Substitutions in a minibinder for ABC-three component system middle component 2

The target is ABC-three component system middle component 2 from Pirellulales, or possibly one domain of it.

Target sequence: MHDAARSSERPHRSGRPFNHPVETGLRSLCVLYEAFPRRYDLQRLVFFDYLIVHSGDAPSGPDSLHPPTPFRSNEFLVRRRLVEDGIRLMLSRCLVDTVVDASGFHYAASESAASFIEALTAPYTQSLRRRAAWIARAFGQMPDSELSDFFNRNLDRWGSEFEFIQEWDSEGSNG

Starting binder sequence: MFEFDFEDENSAQLIYEFYVALGDDKRHPEVIEALAKMFKENYGLDLKDPDEVIEKYEELFPRR

A model of the two together, with the target as the first chain:
């Protein structure tokens, strides 16, 4: 690779890593598929989107797939929007279903998800699936307060962002 | 290999596989854009023809 790649580096980290809706949507789809038949709301999918690629931040987690993310006060809000876009794409392709109740929107892997996921062969996709299985096993049934406490103990700057995201989600659903 | 190169190659692979697994046209504009970017940034190749982009990708990353 020549010098042009280095000269185009991300100054001040003000830009985002590439987070195409396919990428964020597939990460959430993998989690929903591995956790099936459980359903998750957007706030959980946002936290799981962090964990699936930064799993090494957890004490017993697999090695991380992505480089460490610099902390910023609005990082979870930005991630929430990116995950939302990805979920919208998965819904449009019938890979995710929506379930609505008094607490808002929940998402589940659709009947089509299994054959679709099994068609993905890239090594990176297989690594995502393994981490999604770990998430479903270790965190998939945690109550929200326990998940927040876990983040405070183990991923301290993200724990306070998790509580902020819950307020945002509750405000949106509670009108 | 270190996980830090995920921006270019991993992103392009996910986008390609997504549309292929859906049975969509693998020449979808988003696929072509992602693969062309990866080729320019990682391989120094400036490919513009969608057929050429797909053919090169499948040559370098055959399905297993």
């Amino acid at each position: 690779m020549h010098d042009a790649a280095r000269s185009s580096e991300r100054p001040h980290r003000s830009g985002r890593p590439f987070n195409h809706p396919v990428e964020t949507g597939l990460r959430s789809l993998c989690v929903l598929y591995e956790a099936f038949p459980r359903r998750y709301d957007l706030q959980r999918l946002v936290f799981f989107d962090y964990l699936i690629v930064h799993s090494g931040d957890a004490p017993s987690g697999p090695d991380s797939l992505h480089p460490p993310t610099p902390f910023r006060s609005n990082e979870f809000l930005v991630r929430r929007r990116l995950v939302e876009d990805g979920i919208r794409l998965m819904l449009s392709r019938c890979l995710v279903d929506t379930v609505v109740d008094a607490s808002g929107f929940h998402y589940a892997a659709s009947e089509s998800a299994a054959s679709f996921i099994e068609a993905l062969t890239a090594p990176y996709t297989q690594s995502l699936r393994r981490r999604a299985a770990w998430i479903a096993r270790a965190f998939g049934q945690m109550p929200d307060s326990e998940l927040s406490d876990f983040f405070n103990r183990n991923l301290d700057r993200w724990g306070s962002e998790f509580e902020f995201i819950q307020e945002w989600d509750s405000e949106g659903s509670n009108g | 290999m270190f996980e830090f190169d995920f921006e270019d190659e991993n992103s392009a692979q996910l986008i390609y596989e997504f549309y292929v697994a859906l049975g969509d046209d693998k020449r979808h504009p988003e696929v072509i854009e992602a693969l062309a970017k990866m080729f320019k940034e990682n391989y120094g190749l400036d490919l513009k023809d969608p057929d050429e982009v797909i053919e090169k990708y499948e040559e370098l990353f055959p399905r297993r």

Every structure and outcome here is a computed prediction, with no affinity measurement behind it.

What happens when the starting binder receives N10I and L22M, both in its first helix? The modelled interface improves. N10 touches only the target's Y124, whereas I10 lies against the target's F18 as well. L22 rests on the target's R93 and F116, and M22 keeps these while reaching L95. The binder repositions, and its L14 and F18 give up contact with the target's L26, with L14 also leaving L128. Wider nonpolar contact at positions 10 and 22 may outweigh those losses, though neither substitution can be credited alone. This design becomes the template, the best so far, on which further trials build.

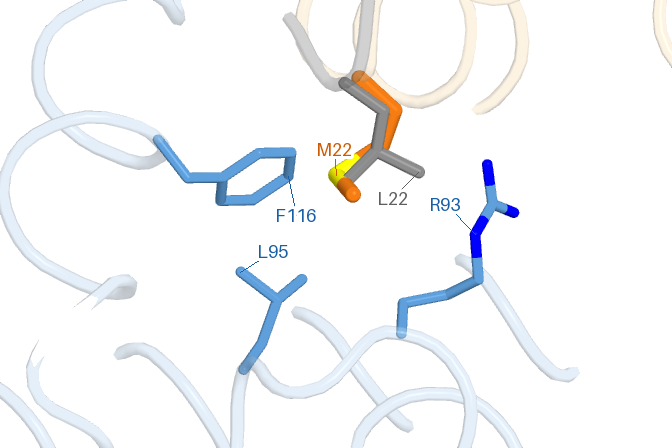
L22M beside the target's R93, L95 and F116, with the old side chain gray, the new one orange and target residues blue. These views use one predicted model apiece and draw its polar contacts as dashes; the description keeps to bonds found in a majority of the models.

How does I15F, in the first helix, compare with the template? It ranks worse. Isoleucine and phenylalanine both lie against the target's H20 and V22, so the larger ring finds no new partner. The binder moves, bringing its F2 onto the target's H66, P67 and P68, but its E30 loses a hydrogen bond to the target's H20. The ring may be too bulky to leave that neighboring bond undisturbed.

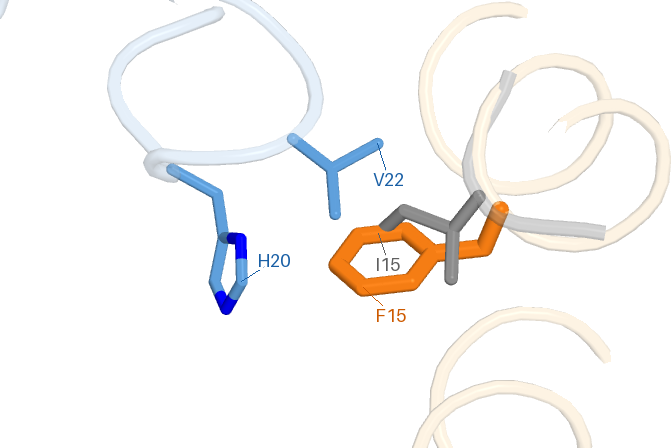
I15F with the target's H20 and V22.

What does F4S do in the binder's N-terminal loop? The substitution is predicted to be neutral, so the template stays. F4 only grazes the target's P67, and serine does the same, while the binder's L14 regains the target's L26. Since a small polar residue serves about as well as a large aromatic one, the ring probably contributes little.

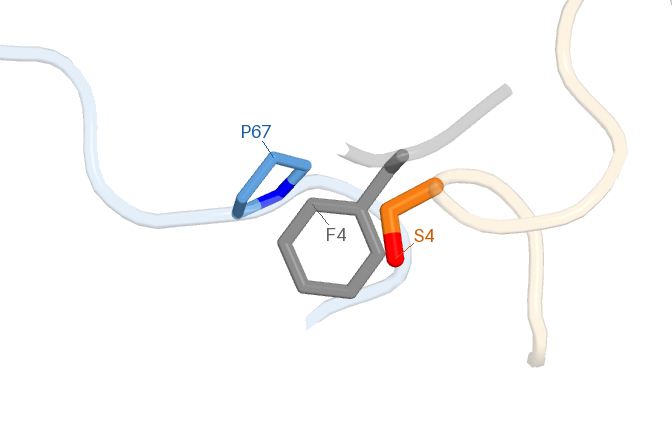
F4S with the target's P67.

Now consider F18H in the binder's first helix: what follows? The result is a far poorer predicted binder. The binder's F18 sits in a hydrophobic patch formed by the target's V22, L89, M90 and F116. With histidine there, no binding arrangement is predicted with confidence, so there are no new contacts to interpret. A likely explanation is that histidine's ring nitrogens need hydrogen-bond partners, which these nonpolar side chains hardly offer.

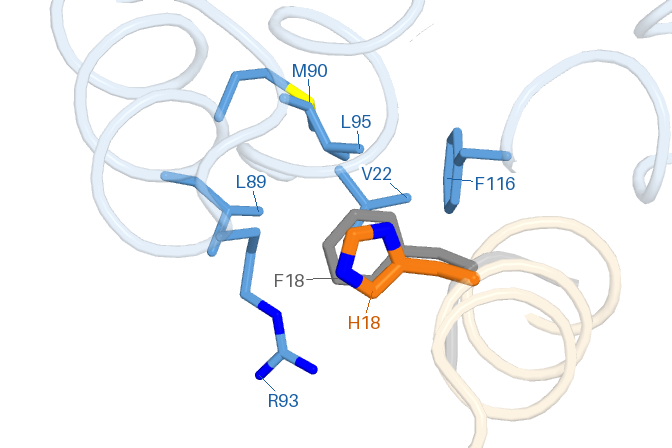
F18H with the target's V22, L89, M90, R93, L95 and F116.

What is the effect of F4M? It is predicted to be harmless, with no gain to carry forward. The faint contact between the binder's F4 and the target's P67 disappears, and methionine finds no lasting partner. As with serine, the result suggests that this loop position is peripheral to the interface.

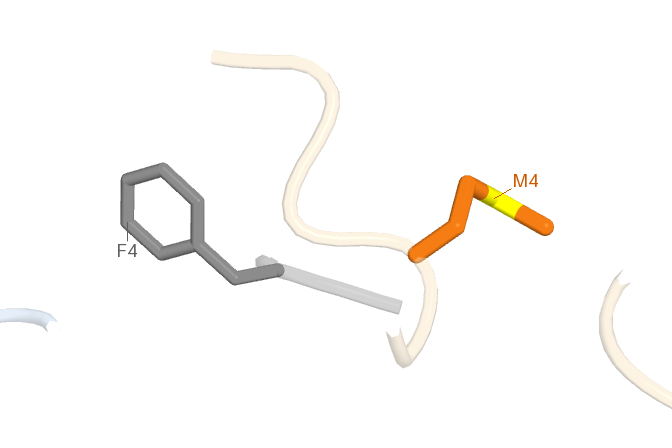
F4M, with the old binder laid onto the new pose and no target residue near enough to draw.

How do E7P and F18M fare together in the first helix? The modelled interface deteriorates. Proline keeps the contacts that E7 makes with the target's P17 and F18. Methionine at binder position 18 holds the target's V22 and F116 but loses L89 and M90. The binder shifts, its L14 meeting the target's L26 and its R63 hydrogen-bonding to the backbone of the target's A119. A flexible methionine may fit the hydrophobic patch less snugly than the ring does, but this pair cannot separate that from an effect of proline.

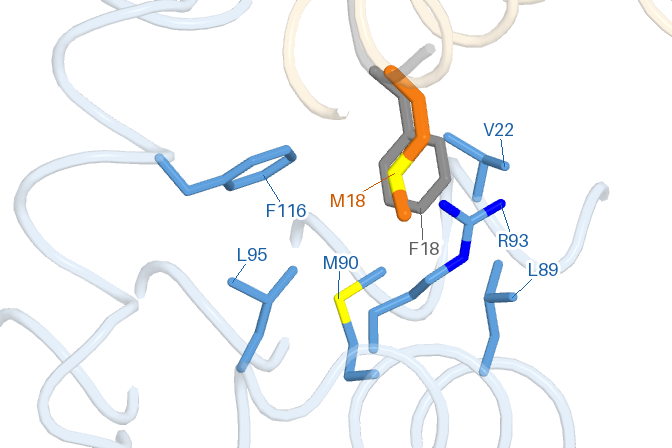
F18M with the target's V22, L89, M90, R93, L95 and F116.

What comes of pairing I10K in the first helix with E30K in the second? The pair is predicted to be strongly deleterious. K10 still touches the target's Y124 and forms a hydrogen bond to the backbone of L65, but leaves the target's F18. K30 loses the glutamate's hydrogen bond to the target's H20 and settles on nothing else. As the binder moves, its Q13 reaches the target's A122, and its L14 and F18 reach L26. Either a charge beside aromatic rings or the missing hydrogen bond could be responsible, and both may contribute.

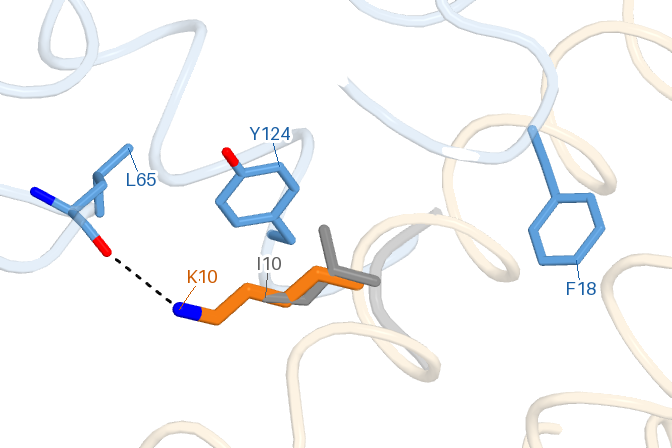
I10K with the target's F18, L65 and Y124.

Where does I15H leave the design? It ranks about the same, and the template keeps its isoleucine. Histidine preserves the contacts with the target's H20 and V22, touches E23 and forms a hydrogen bond to H20. This partly polar site seems able to accept a ring that is smaller than phenylalanine's and can hydrogen-bond. The new bond brings no clear gain, perhaps because it only repays the cost of taking a polar group out of water.

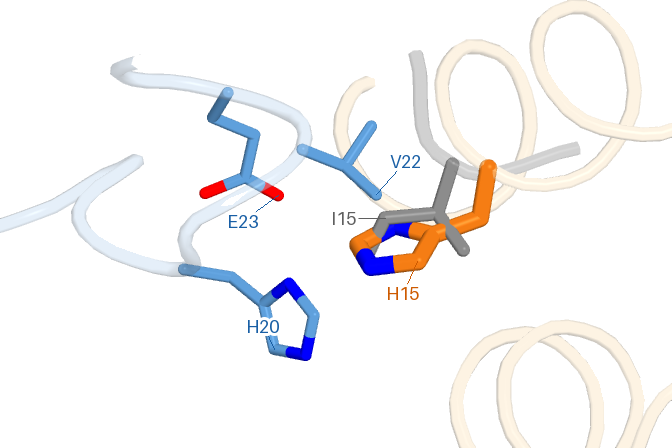
I15H with the target's H20, V22 and E23.

What does E17R do in the binder's first helix? It ranks far worse. The binder's E17 lies along the target's loop of L120, T121 and A122, hydrogen-bonding to the backbone of T121 and A122 and to the T121 side chain. Arginine makes no persistent contact with the target, and the binder moves, its F18 picking up the target's L95. A carboxylate is well suited to accepting hydrogen bonds from backbone NH groups and a threonine hydroxyl. Arginine is a donor and presumably cannot take over that role.

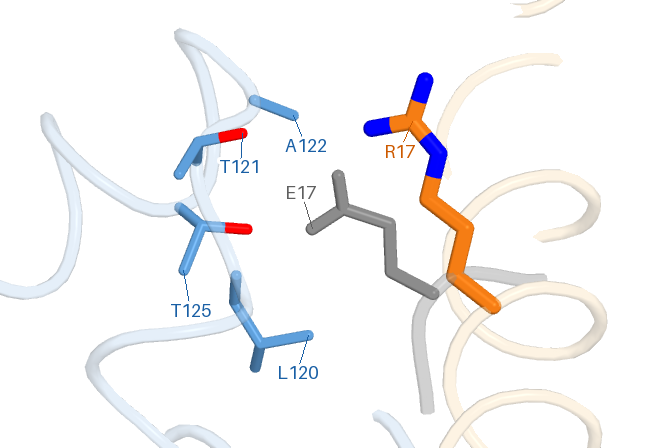
E17R with the target's L120, T121, A122 and T125.

What is the outcome of I15R combined with E17F? This is a poorer predicted binder than the template. R15 keeps the target's H20, loses V22 and forms a salt bridge with E23. F17 lies against the target's F116, A119 and L120 in a shifted complex, with none of the glutamate's hydrogen bonds. Their loss is a plausible cause, given the previous trial, although the arginine's own effect remains unknown.

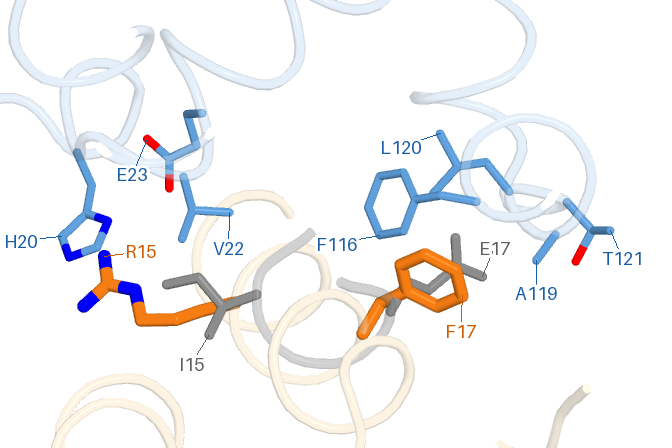
I15R and E17F with the target's H20, V22, E23, F116, A119, L120 and T121.

How does the template respond to L14K with F18L, a turn apart in the first helix? The modelled interface deteriorates sharply. In the template, the binder's L14 touches the target's Y124 and its F18 occupies the hydrophobic patch around the target's V22 and F116. The variant yields no dependable model of the complex. Lysine puts a charge on a nonpolar face of the helix and leucine changes the shape presented to the patch, so either could be the cause.

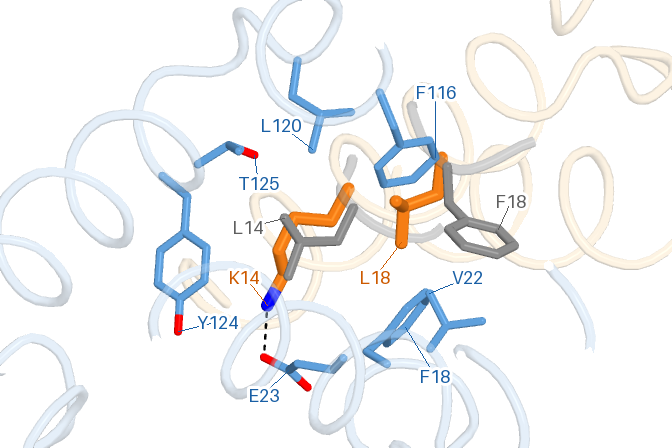
L14K and F18L with the target's F18, V22, E23, F116, L120, Y124 and T125.

What about I10W together with E17F? The combination is predicted to be very harmful. W10 leaves the target's F18, keeps Y124, reaches L26 and L128 and hydrogen-bonds to T125. F17 again trades the glutamate's hydrogen bonds for contact with the target's F116, A119 and L120. The binder rearranges: its L14 moves from the target's Y124 to V22 and L26, and its Y19 meets R93, while its E7 loses the target's P17 and its A21 loses F116. The bulky tryptophan may displace a helix already missing its glutamate anchor, though it is not tested alone.

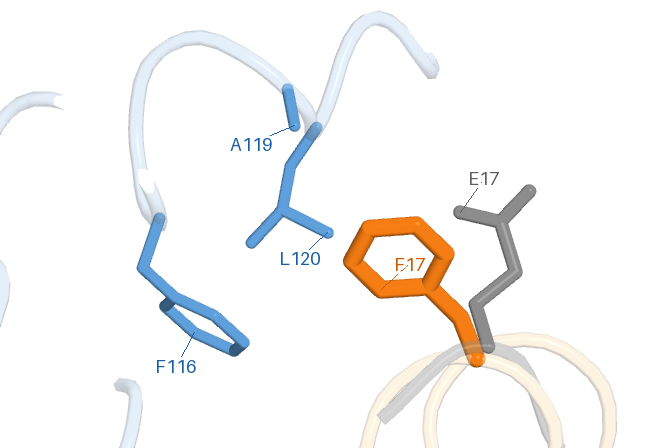
E17F with the target's F116, A119 and L120, the old binder laid onto the new pose.

What does E30L alone do in the second helix? The substitution is predicted to be deleterious. The binder's E30 hydrogen-bonds to the target's H20, whereas leucine has no polar group and makes no stable contact. The binder shifts, its F18 gaining the target's L95 and its E17 losing some contact with T121. The bond to H20 appears to help position the binder, which would also fit its loss in the I15F and E30K designs.

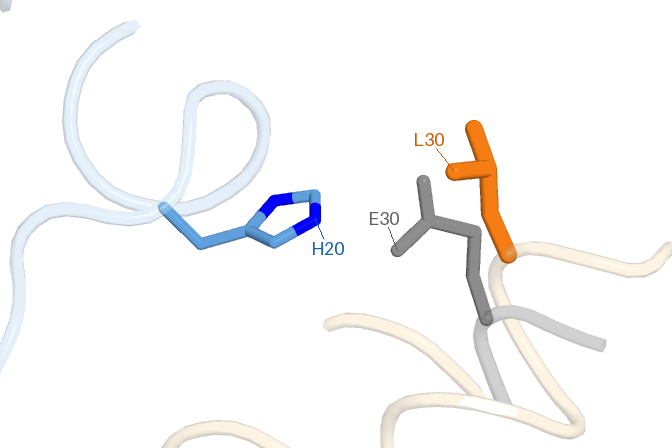
E30L with the target's H20.

How does F4H with E7P rank? It comes out roughly level with the template, which is retained. In a shifted complex, H4 exchanges a glancing contact with the target's P67 for contacts with L65 and Y124. P7 touches the target's P17 and F18, as glutamate does. Proline is often tolerated near the start of a helix, and its apparent tolerance here points toward F18M as the likelier cause when E7P and F18M rank worse together.

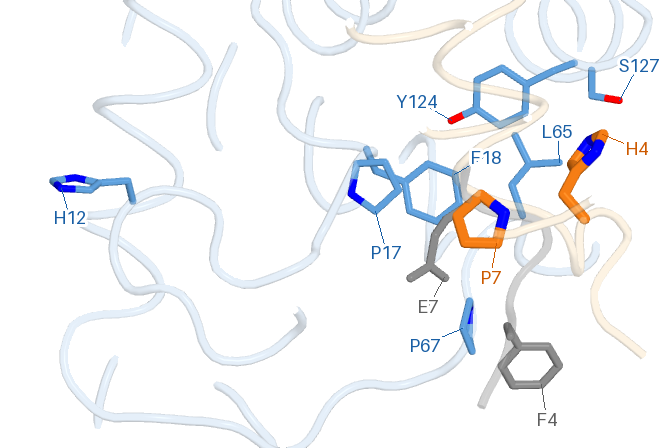
F4H and E7P with the target's H12, P17, F18, L65, P67, Y124 and S127.

What follows from E17L on its own? The design ranks worse. Leucine merely brushes the target's L120 and A122, the glutamate's hydrogen bonds to T121 and A122 vanish, and the binder moves. Leucine is similar in size to glutamate, so this loop seems to call for a hydrogen-bond acceptor more than for filled space.

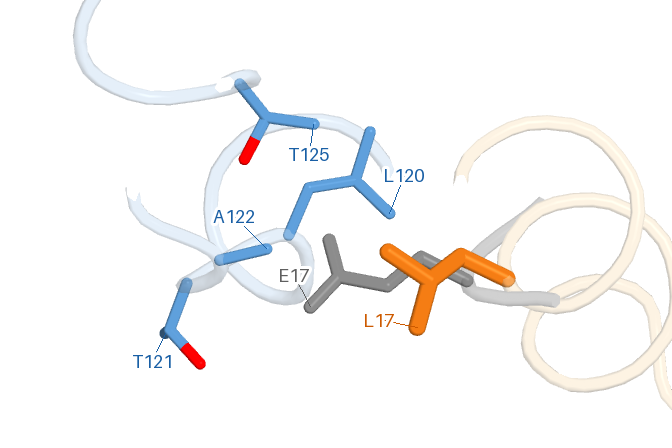
E17L with the target's L120, T121, A122 and T125.

What is predicted for F4G together with M22Y? The modelled interface deteriorates. The binder's position 4 goes from grazing the target's P67 to grazing its S14. Y22 keeps the target's R93 and F116 and adds a hydrogen bond to the R93 backbone, but loses L95. Although the binder's L14 gains the target's L26, its D24 loses a salt bridge with R93. Because position 4 tolerates other residues, suspicion falls on the tyrosine disturbing that salt bridge, but glycine's extra flexibility cannot be excluded.

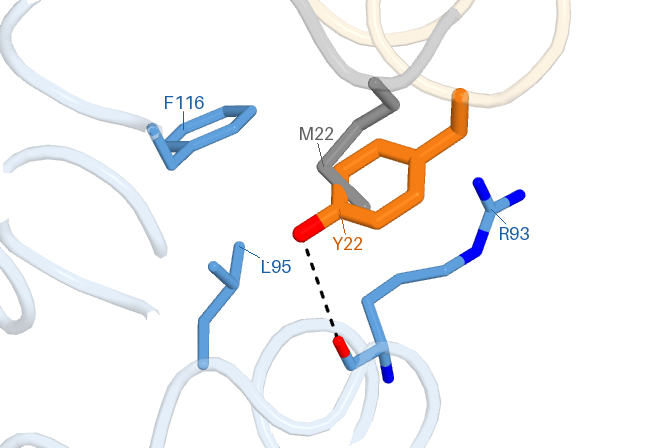
M22Y with the target's R93, L95 and F116.

How does F18I in the binder compare with the template? It is predicted to be beneficial. Isoleucine keeps the target's V22 and F116, gives up L89 and M90 and gains L26. The binder settles differently, and its S11 now touches the target's P17 and F18 and hydrogen-bonds to the backbone of that F18. Methionine also loses L89 and M90, but in a design that ranks worse, so shape probably matters: the compact, branched isoleucine may let the helix seat more favorably. F18I is carried forward into a new template.

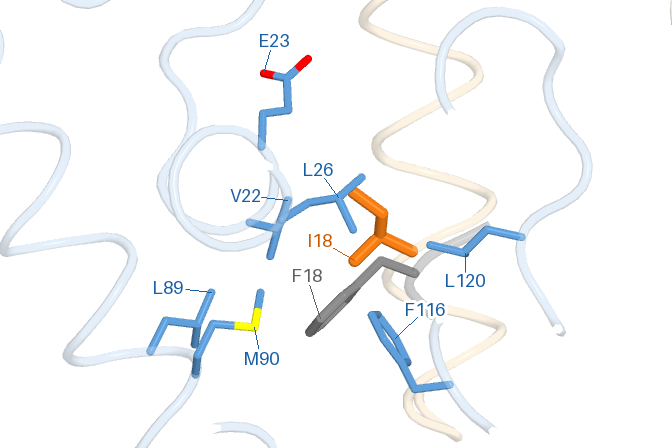
F18I with the target's V22, E23, L26, L89, M90, F116 and L120.

What do F2Y, in the N-terminal loop, and E17A do to this template? They give a much poorer predicted binder. Beforehand, the binder's F2 touches the target's F18, and its E17 touches L120 and hydrogen-bonds to T121 and A122. Afterward, the binder cannot be placed reliably on the target. Alanine's side chain cannot make those bonds, which fits the other results at position 17, though the tyrosine's share is unknown.

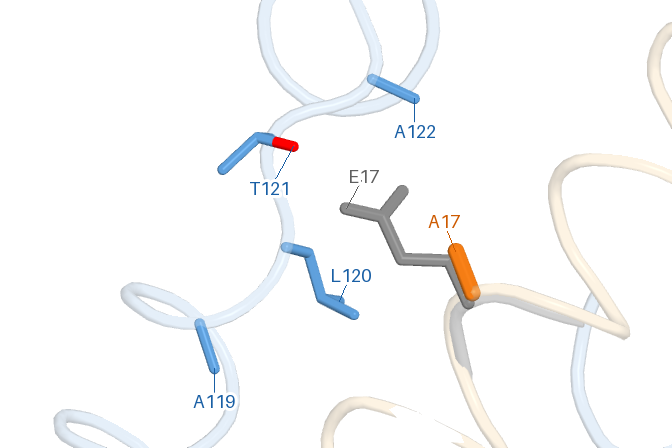
E17A with the target's A119, L120, T121 and A122, the variant laid onto the earlier design's pose.

The best design overall carries N10I, F18I and L22M. It ranks far better than the starting binder, and its interface is predicted with confidence.

Final binder sequence: MFEFDFEDEISAQLIYEIYVAMGDDKRHPEVIEALAKMFKENYGLDLKDPDEVIEKYEELFPRR

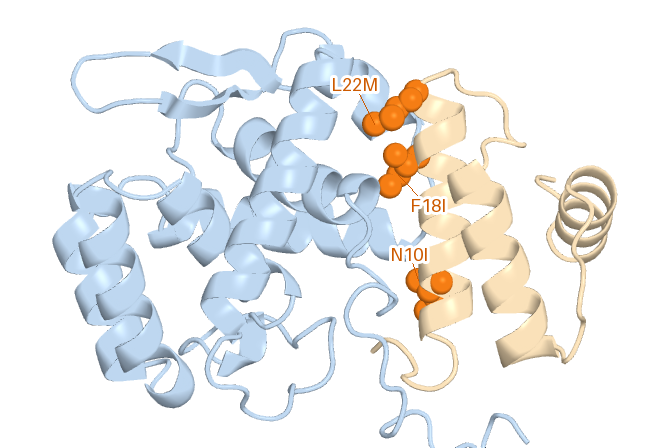
The whole final complex, with the target pale blue, the binder pale orange and side chains that differ from the start as orange spheres.

For this target, the predictions favor a binder whose first helix presents a nonpolar face. Isoleucine at binder position 18 fits against the target's V22, L26 and F116, the clearest gain from a single substitution. The binder's I10 lies on the target's F18 and Y124, its L14 on L26 and Y124, and its M22 on M90, R93 and F116, although the evidence for these comes only from paired substitutions. Binder position 15 accepts isoleucine or histidine beside the target's H20 and V22.

Polar anchors surround that face. The best supported is the binder's E17, bonded to the target's T121 and A122, since every design replacing it ranks worse. The predictions also favor keeping the binder's E30 paired with the target's H20 and, less directly, its D24 with R93 and its S11 with E23 and the backbone of the target's F18. Binder position 4, and probably position 7, leave room for variation. The models argue against histidine at binder position 18, phenylalanine at 15 and, more tentatively, lysine at 10 or 14, tryptophan at 10 and tyrosine at 22. Above all, they disfavor trading the anchoring hydrogen bonds for extra nonpolar contact.